Q: The target is a fibronectin type-III domain-containing protein from Ectocarpus, possibly just one domain of it: MAVPQLQFKDCELDSITLSWERAEGTGYKLEFREILVSDWAGCRSIAIAPEQSSSTEMSTKVTGLNPSSSYIFRLYTVTAAGQEVGPGPEIAFDTEVVSCAPTNKSCCTIS

The starting binder is a nanobody: DVQLQASGGGSVQAGGSLRLSCVASQNVFGNNQSGWYRQVPGSQRERVALIAGDVIKYAGSVEGRFTISRDNAKNSIYLQMNNLKPEDSAVYYCRALAAYEYWGQGTQVTVSS

Predicted complex (target, then binder):
Amino acid sequence: MAVPQLQFKDCELDSITLSWERAEGTGYKLEFREILVSDWAGCRSIAIAPEQSSSTEMSTKVTGLNPSSSYIFRLYTVTAAGQEVGPGPEIAFDTEVVSCAPTNKSCCTIS
Amino acid sequence: DVQLQASGGGSVQAGGSLRLSCVASQNVFGNNQSGWYRQVPGSQRERVALIAGDVIKYAGSVEGRFTISRDNAKNSIYLQMNNLKPEDSAVYYCRALAAYEYWGQGTQVTVSS
């Protein structure tokens, strides 16, 4: 059973927005971790309800992320009975970068 | 194992143009995030442009002057740099973010006033 491919839509300092093609009659689970963490044990995840409109595109904004960081994601579909199917392909994207003007050191924040 | 080879740097007068190329040893530029970064001595590496699928983002300092593009048939990304300014002088690096992070060796861009 094919799990949709995740696509990049946007990023901010603390978030990444992803999209994928709607899978018929399913909810989803999105797992994610910093790419530097070498495995998925204890990874964060979010549950995504089945699509409620006629749209063919699903979208979610993943928040609580560190700036200037790379995150790797994988998606499951979830049946009405709660069965998880997947994961789909892993893919990685960056959050937005912290930038500082050369003359203003007080604006630089590393977290 | 992926290797990225950056080229196209050089010296130009302010207002000039350069086109950077980055070729990969295998196909890594499609839906995966890739882009161009630059670094001057004593500063952190700065993202200049990214491309991921159909989404393109630029640093504010280069928007309207630089254009990133991708040619999947040639396993390549490019950076067209127009209306170059002295502050654009840096080593430019290409990057591919697939299962791992891959960097090119860098190519020097020097813009004289």

Where do they meet?

A: Mostly on the target's strands, around L6 to C11 and A92 to D94. Binder A52, V55 and L97 cover a hydrophobic patch including target F8 and F93, while binder R47, K57 and R95 pair with the target's acidic D10, D94 and E96. Numbering is sequential along each chain, not by an antibody scheme. All structures and outcomes here are computed rather than measured.

Q: The first round swaps in N31V and N32S. In CDR1, N31 hydrogen-bonds to the backbone of target L6, and N32 grazes target I91. Does the binder stick better?

A: No, predicted binding is worse, so the start remains the incumbent, the best design so far. V31 rests on target I91, and S32 still only grazes it. Valine's side chain cannot hydrogen-bond, a plausible cause, though the swaps aren't separated.

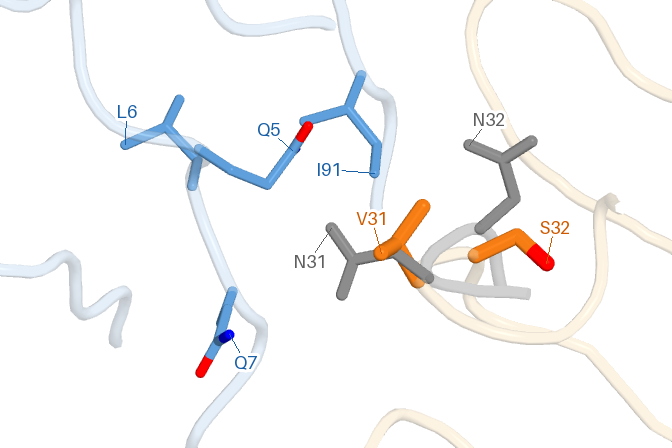
N31V and N32S by target L6, Q7 and I91, with old side chains gray, new ones orange and target residues blue. Dashes in these pictures mark polar contacts in a single prediction; some don't hold up in repeat predictions, and the text doesn't count them.

Q: CDR2's G53 has no stable contact. Is binding gained or reduced with G53S?

A: Gained, the model predicts, making this the incumbent. S53 nestles against target Q7 and F8, hydrogen-bonding to Q7 and the F8 backbone. Binder N32 and Q33 also gain bonds to the target's A92 backbone. A small hydroxyl seems well suited to the polar groups along this strand.

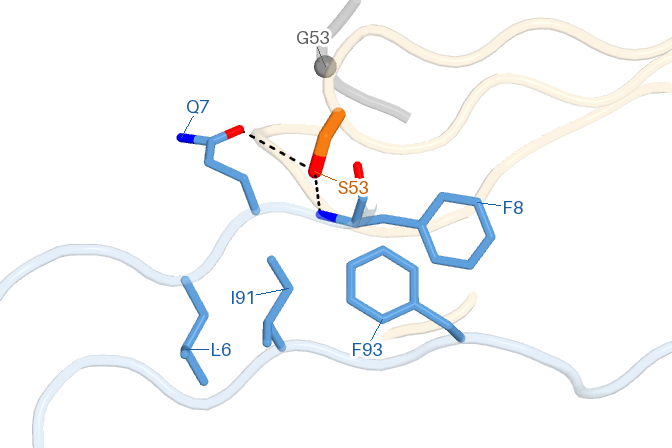
G53S beside target Q7, F8 and F93.

Q: Evaluate A98L with A99L in CDR3. Both alanines skim target I35 and I72; A98 also brushes A92, and A99 brushes E90.

A: Predicted affinity increases, and both swaps carry forward. L99 lies against target I72 and E90, while L98 remains marginal and CDR1's new bonds to A92 disappear. Extra hydrophobic burial probably helps, but neither leucine can take sole credit.

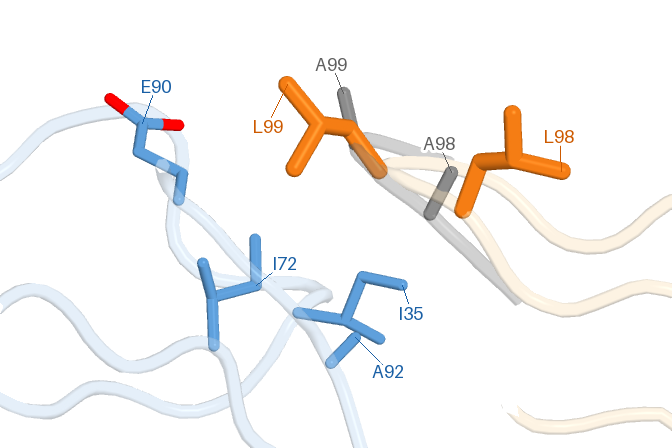
A98L and A99L near target I35, I72, E90 and A92.

Q: CDR3's R95 hydrogen-bonds to target S70 and salt-bridges D94; L99 leans on target I72 and E90. How do R95H and L99V change binding?

A: They sharply erode predicted binding, leaving no reliable pose to inspect. Histidine is shorter than arginine and mostly neutral, and valine reaches less far than leucine, so either could be responsible.

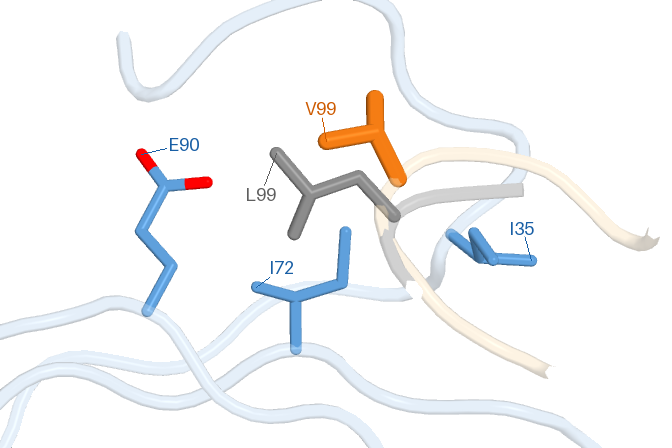
L99V near target I35, I72 and E90.

Q: CDR2's A52 sits against target F8 and F93. Could A52Y boost binding?

A: No, it is predicted to reduce it greatly, and the binder cannot be placed with confidence. Alanine already meets both rings, so there is probably no room for tyrosine.

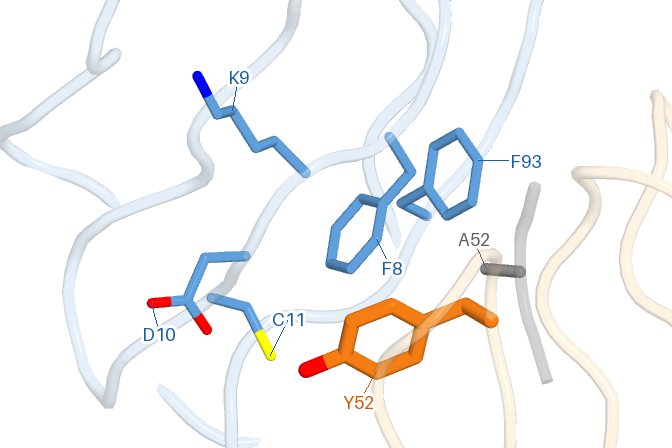
A52Y among target F8, K9, D10 and F93.

Q: CDR1's S34 has no lasting hold on the target. Does S34A make the binder stick better?

A: No, predicted binding stays roughly where it was, so the incumbent stands. A34 makes no stable contact either, suggesting the hydroxyl is dispensable.

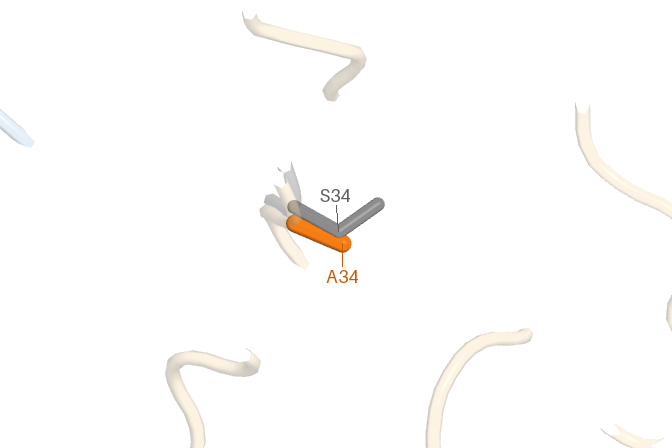
S34A, with no target residue close enough to draw.

Q: Binder S53 bonds to target Q7 and the F8 backbone. Is binding gained or reduced with S53N?

A: Reduced, in the prediction. N53 only brushes Q7, and neighbouring A52 loses touch with target F93. The larger amide probably fits poorly where the hydroxyl sat.

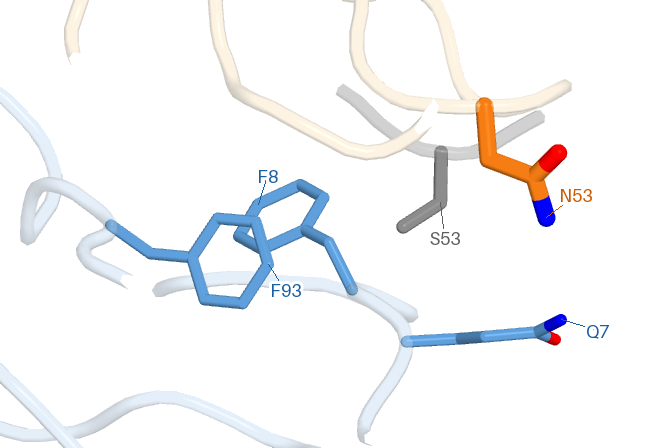
S53N beside target Q7, F8 and F93.

Q: Evaluate V55M with L99R. CDR2's V55 rests on target F8 and K9, and L99 on target I72 and E90.

A: There is no discernible effect on predicted affinity, and neither is kept. M55 covers the same residues. R99 still meets I72 and salt-bridges E90, but approaches the target's own R33, so attraction and repulsion may cancel.

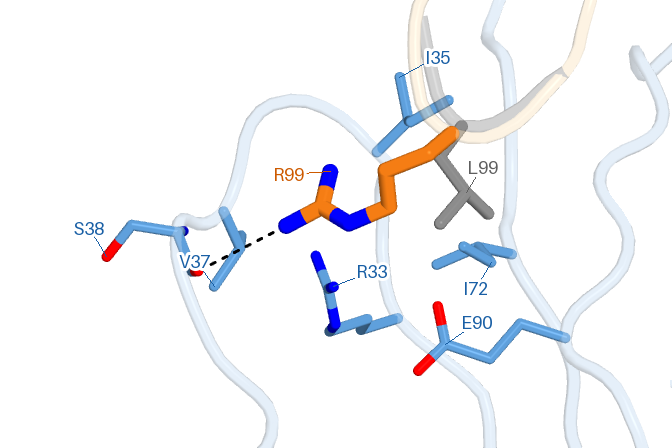
L99R near target R33, I72 and E90.

Q: CDR2's I56 doesn't consistently touch the target. What does I56S do?

A: It leaves predicted binding about as is. Serine doesn't engage the target either, which probably explains the tolerance.

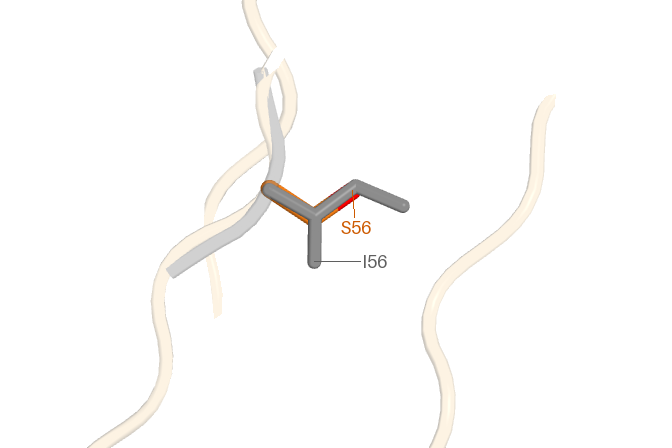
I56S, with no target residue in drawing range.

Q: Could S53D boost binding, replacing the serine that bonds to target Q7 and F8?

A: No, a large reduction is predicted. D53 keeps the F8 backbone bond and still touches Q7, but no longer bonds to it. Crowding a charge against this uncharged stretch may be costly.

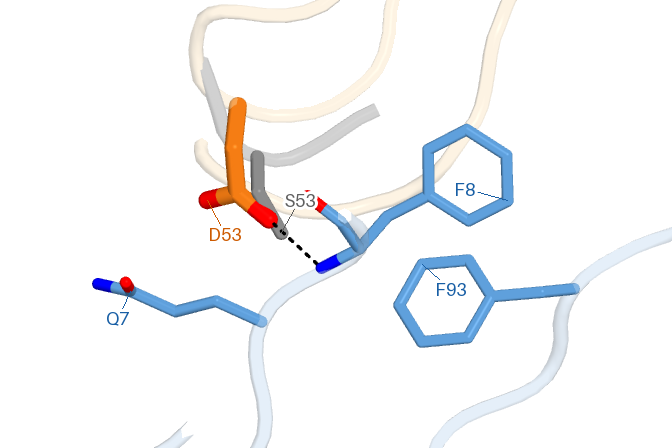
S53D next to target Q7, F8 and F93.

Q: In the incumbent, N31 touches target Q5 and I91 and bonds to Q7 and the L6 backbone; V55 covers target F8 and K9. Do N31L and V55M make it stick better?

A: No, predicted binding is far worse, with no trustworthy pose. V55M was tolerated alongside L99R, so suspicion falls on leucine's inability to make N31's hydrogen bonds, though that isn't isolated.

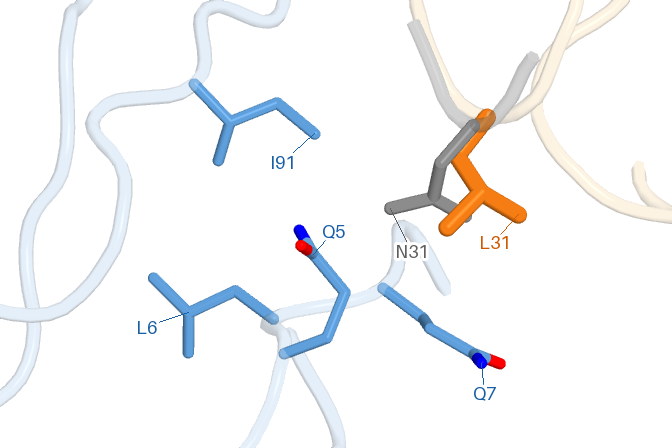
N31L near target Q5, L6, Q7 and I91.

Q: Neither D54 nor I56 in CDR2 holds a steady contact. Is binding gained or reduced with D54E and I56S?

A: Neither; the prediction is essentially unchanged. The replacements also stay clear of the interface, so these side chains appear to matter little.

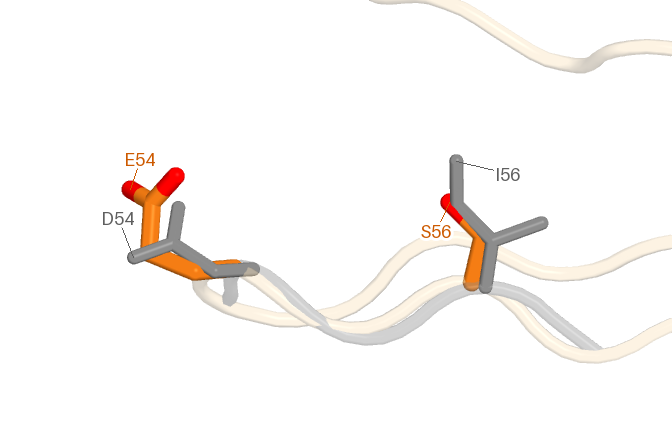
D54E and I56S, with no target residue near enough to show.

Q: Evaluate R95H alone, replacing the arginine that links to target S70 and D94.

A: Predicted affinity decreases steeply, and no dependable pose emerges. This swap alone could account for the earlier drop with L99V. Arginine's reach and charge are probably both needed to engage D94.

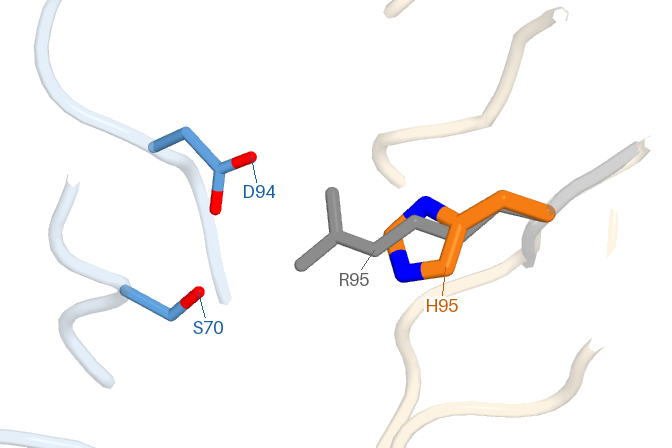
R95H laid onto the earlier design's pose, by target S70 and D94.

Q: How do S53T and R95E change binding? The serine holds target Q7 and F8, the arginine target S70 and D94.

A: They severely erode predicted binding, and the pose is uncertain. Glutamate would put a negative charge beside D94, a likely culprit given R95H. Threonine's own effect can't be read from this pair.

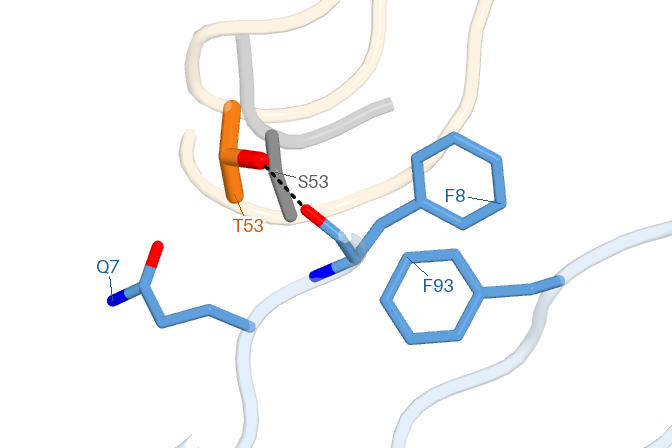
S53T beside target Q7, F8 and F93.

Q: N31 bonds to target L6 and Q7, while CDR2's K57 salt-bridges target D10 and touches C11. Could N31L with K57V boost binding?

A: No, predicted binding falls a long way, without a credible pose. Both swaps remove polar groups that had partners. Since N31L featured in another large drop, lysine's share is unclear.

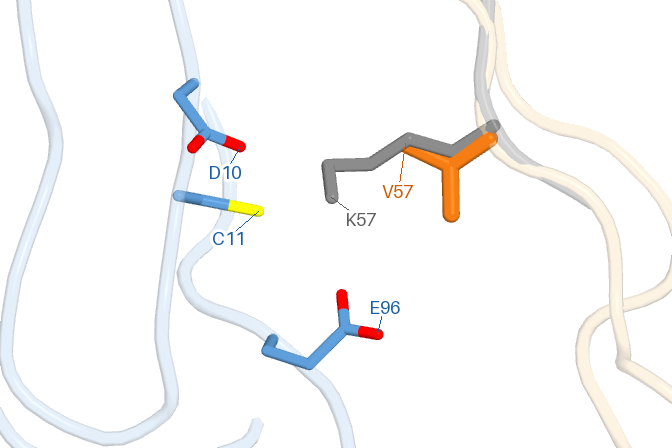
K57V laid onto the earlier design's pose, near target D10, C11 and E96.

Q: CDR1's Q33 lies on target F93 and D94, bonding to D94's side chain and backbone. CDR3's L97 covers target S70, A92 and F93. Do Q33S and L97Y make the binder stick better?

A: No, they make predicted binding much worse. S33 bonds to the target backbone at A92 and D94, and Y97 shifts to I72 and A92. Neither covers F93, and binder L99 loses its packing. That lost burial may explain the result, but blame can't be divided.

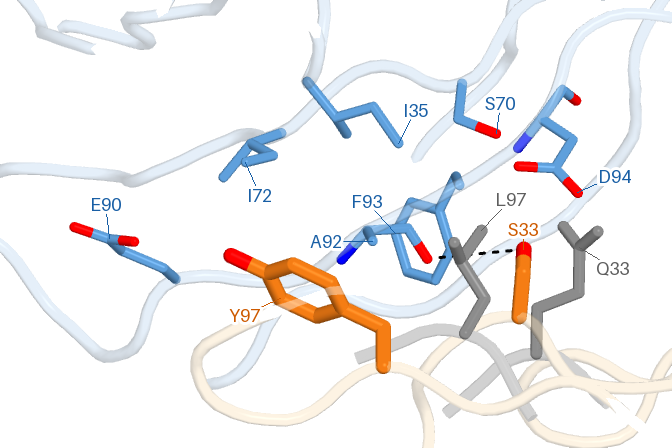
Q33S and L97Y near target I72, A92, F93 and D94.

Q: S53 bonds to target Q7 and F8, and L98 only skims target I35 and A92. Is binding gained or reduced with S53N plus L98A?

A: Greatly reduced, the model predicts. N53 bonds to Q7 but misses F8, A98 remains marginal, and binder N31 loses its L6 bond. The drop exceeds that of S53N alone, hinting that L98 contributes in a way its sparse contacts don't explain.

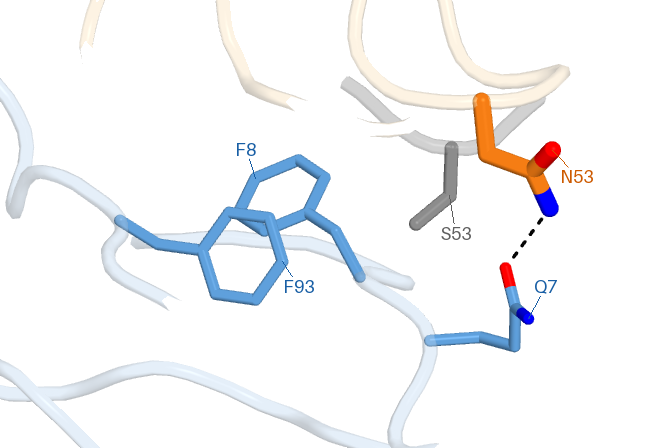
S53N by target Q7, F8 and F93.

Q: Evaluate S53P, at that same link to target Q7 and F8.

A: Predicted affinity decreases heavily. P53 makes no stable contact, and binder N31 and Q33 lose hydrogen bonds, despite a new salt bridge from binder D54 to target K9. Proline lacks the hydroxyl and probably distorts the loop.

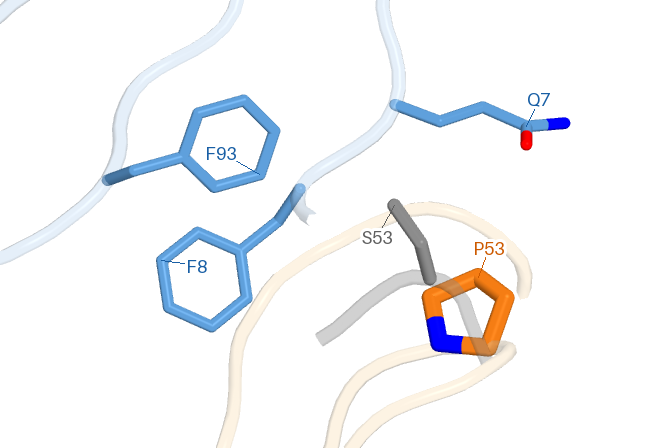
S53P near target Q7, F8 and F93.

Q: What does Q33M do, replacing the glutamine that covers target F93 and bonds to D94?

A: It leaves predicted binding roughly as is, so the incumbent stays. M33 packs against target F8, F93 and D94, and framework R47 gains a salt bridge to D94. These may offset the lost hydrogen bonds.

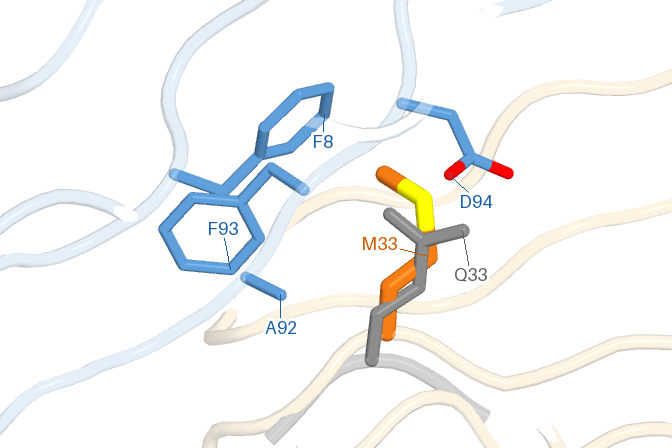
Q33M among target F8, A92, F93 and D94.

Q: Which design is best overall?

A: The one carrying G53S, A98L and A99L, predicted to bind far better than the start, with a confidently modelled interface: DVQLQASGGGSVQAGGSLRLSCVASQNVFGNNQSGWYRQVPGSQRERVALIASDVIKYAGSVEGRFTISRDNAKNSIYLQMNNLKPEDSAVYYCRALLLYEYWGQGTQVTVSS

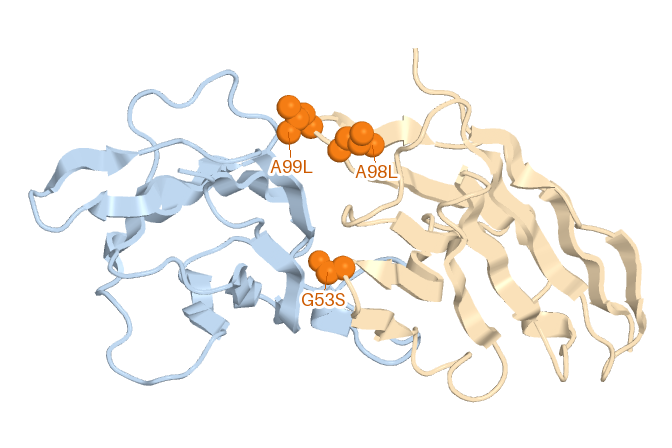
The final complex, target pale blue and binder pale orange, with side chains that differ from the start as orange spheres.

Q: What does this target want from a binder?

A: The predictions favor a close-fitting hydrophobic centre with polar anchors around it. Over target F8 and F93, they favor small A52, with V55 and L97 alongside and a long side chain, glutamine or methionine, at 33. Along the target's L6 to F8 strand, they favor hydrogen bonding from S53 and probably N31. Against its acidic residues, R95 is the clearest requirement; R47 and K57 also form salt bridges, but their individual worth is untested. Leucines at 98 and 99 are favored as a pair, while binder positions 34, 54 and 56 tolerate the changes tried.

They argue against bulk at 52, against asparagine, aspartate or proline at 53, and against losing the arginine at 95. Less certainly, they disfavor hydrophobic residues at 31 and swaps that uncover target F93.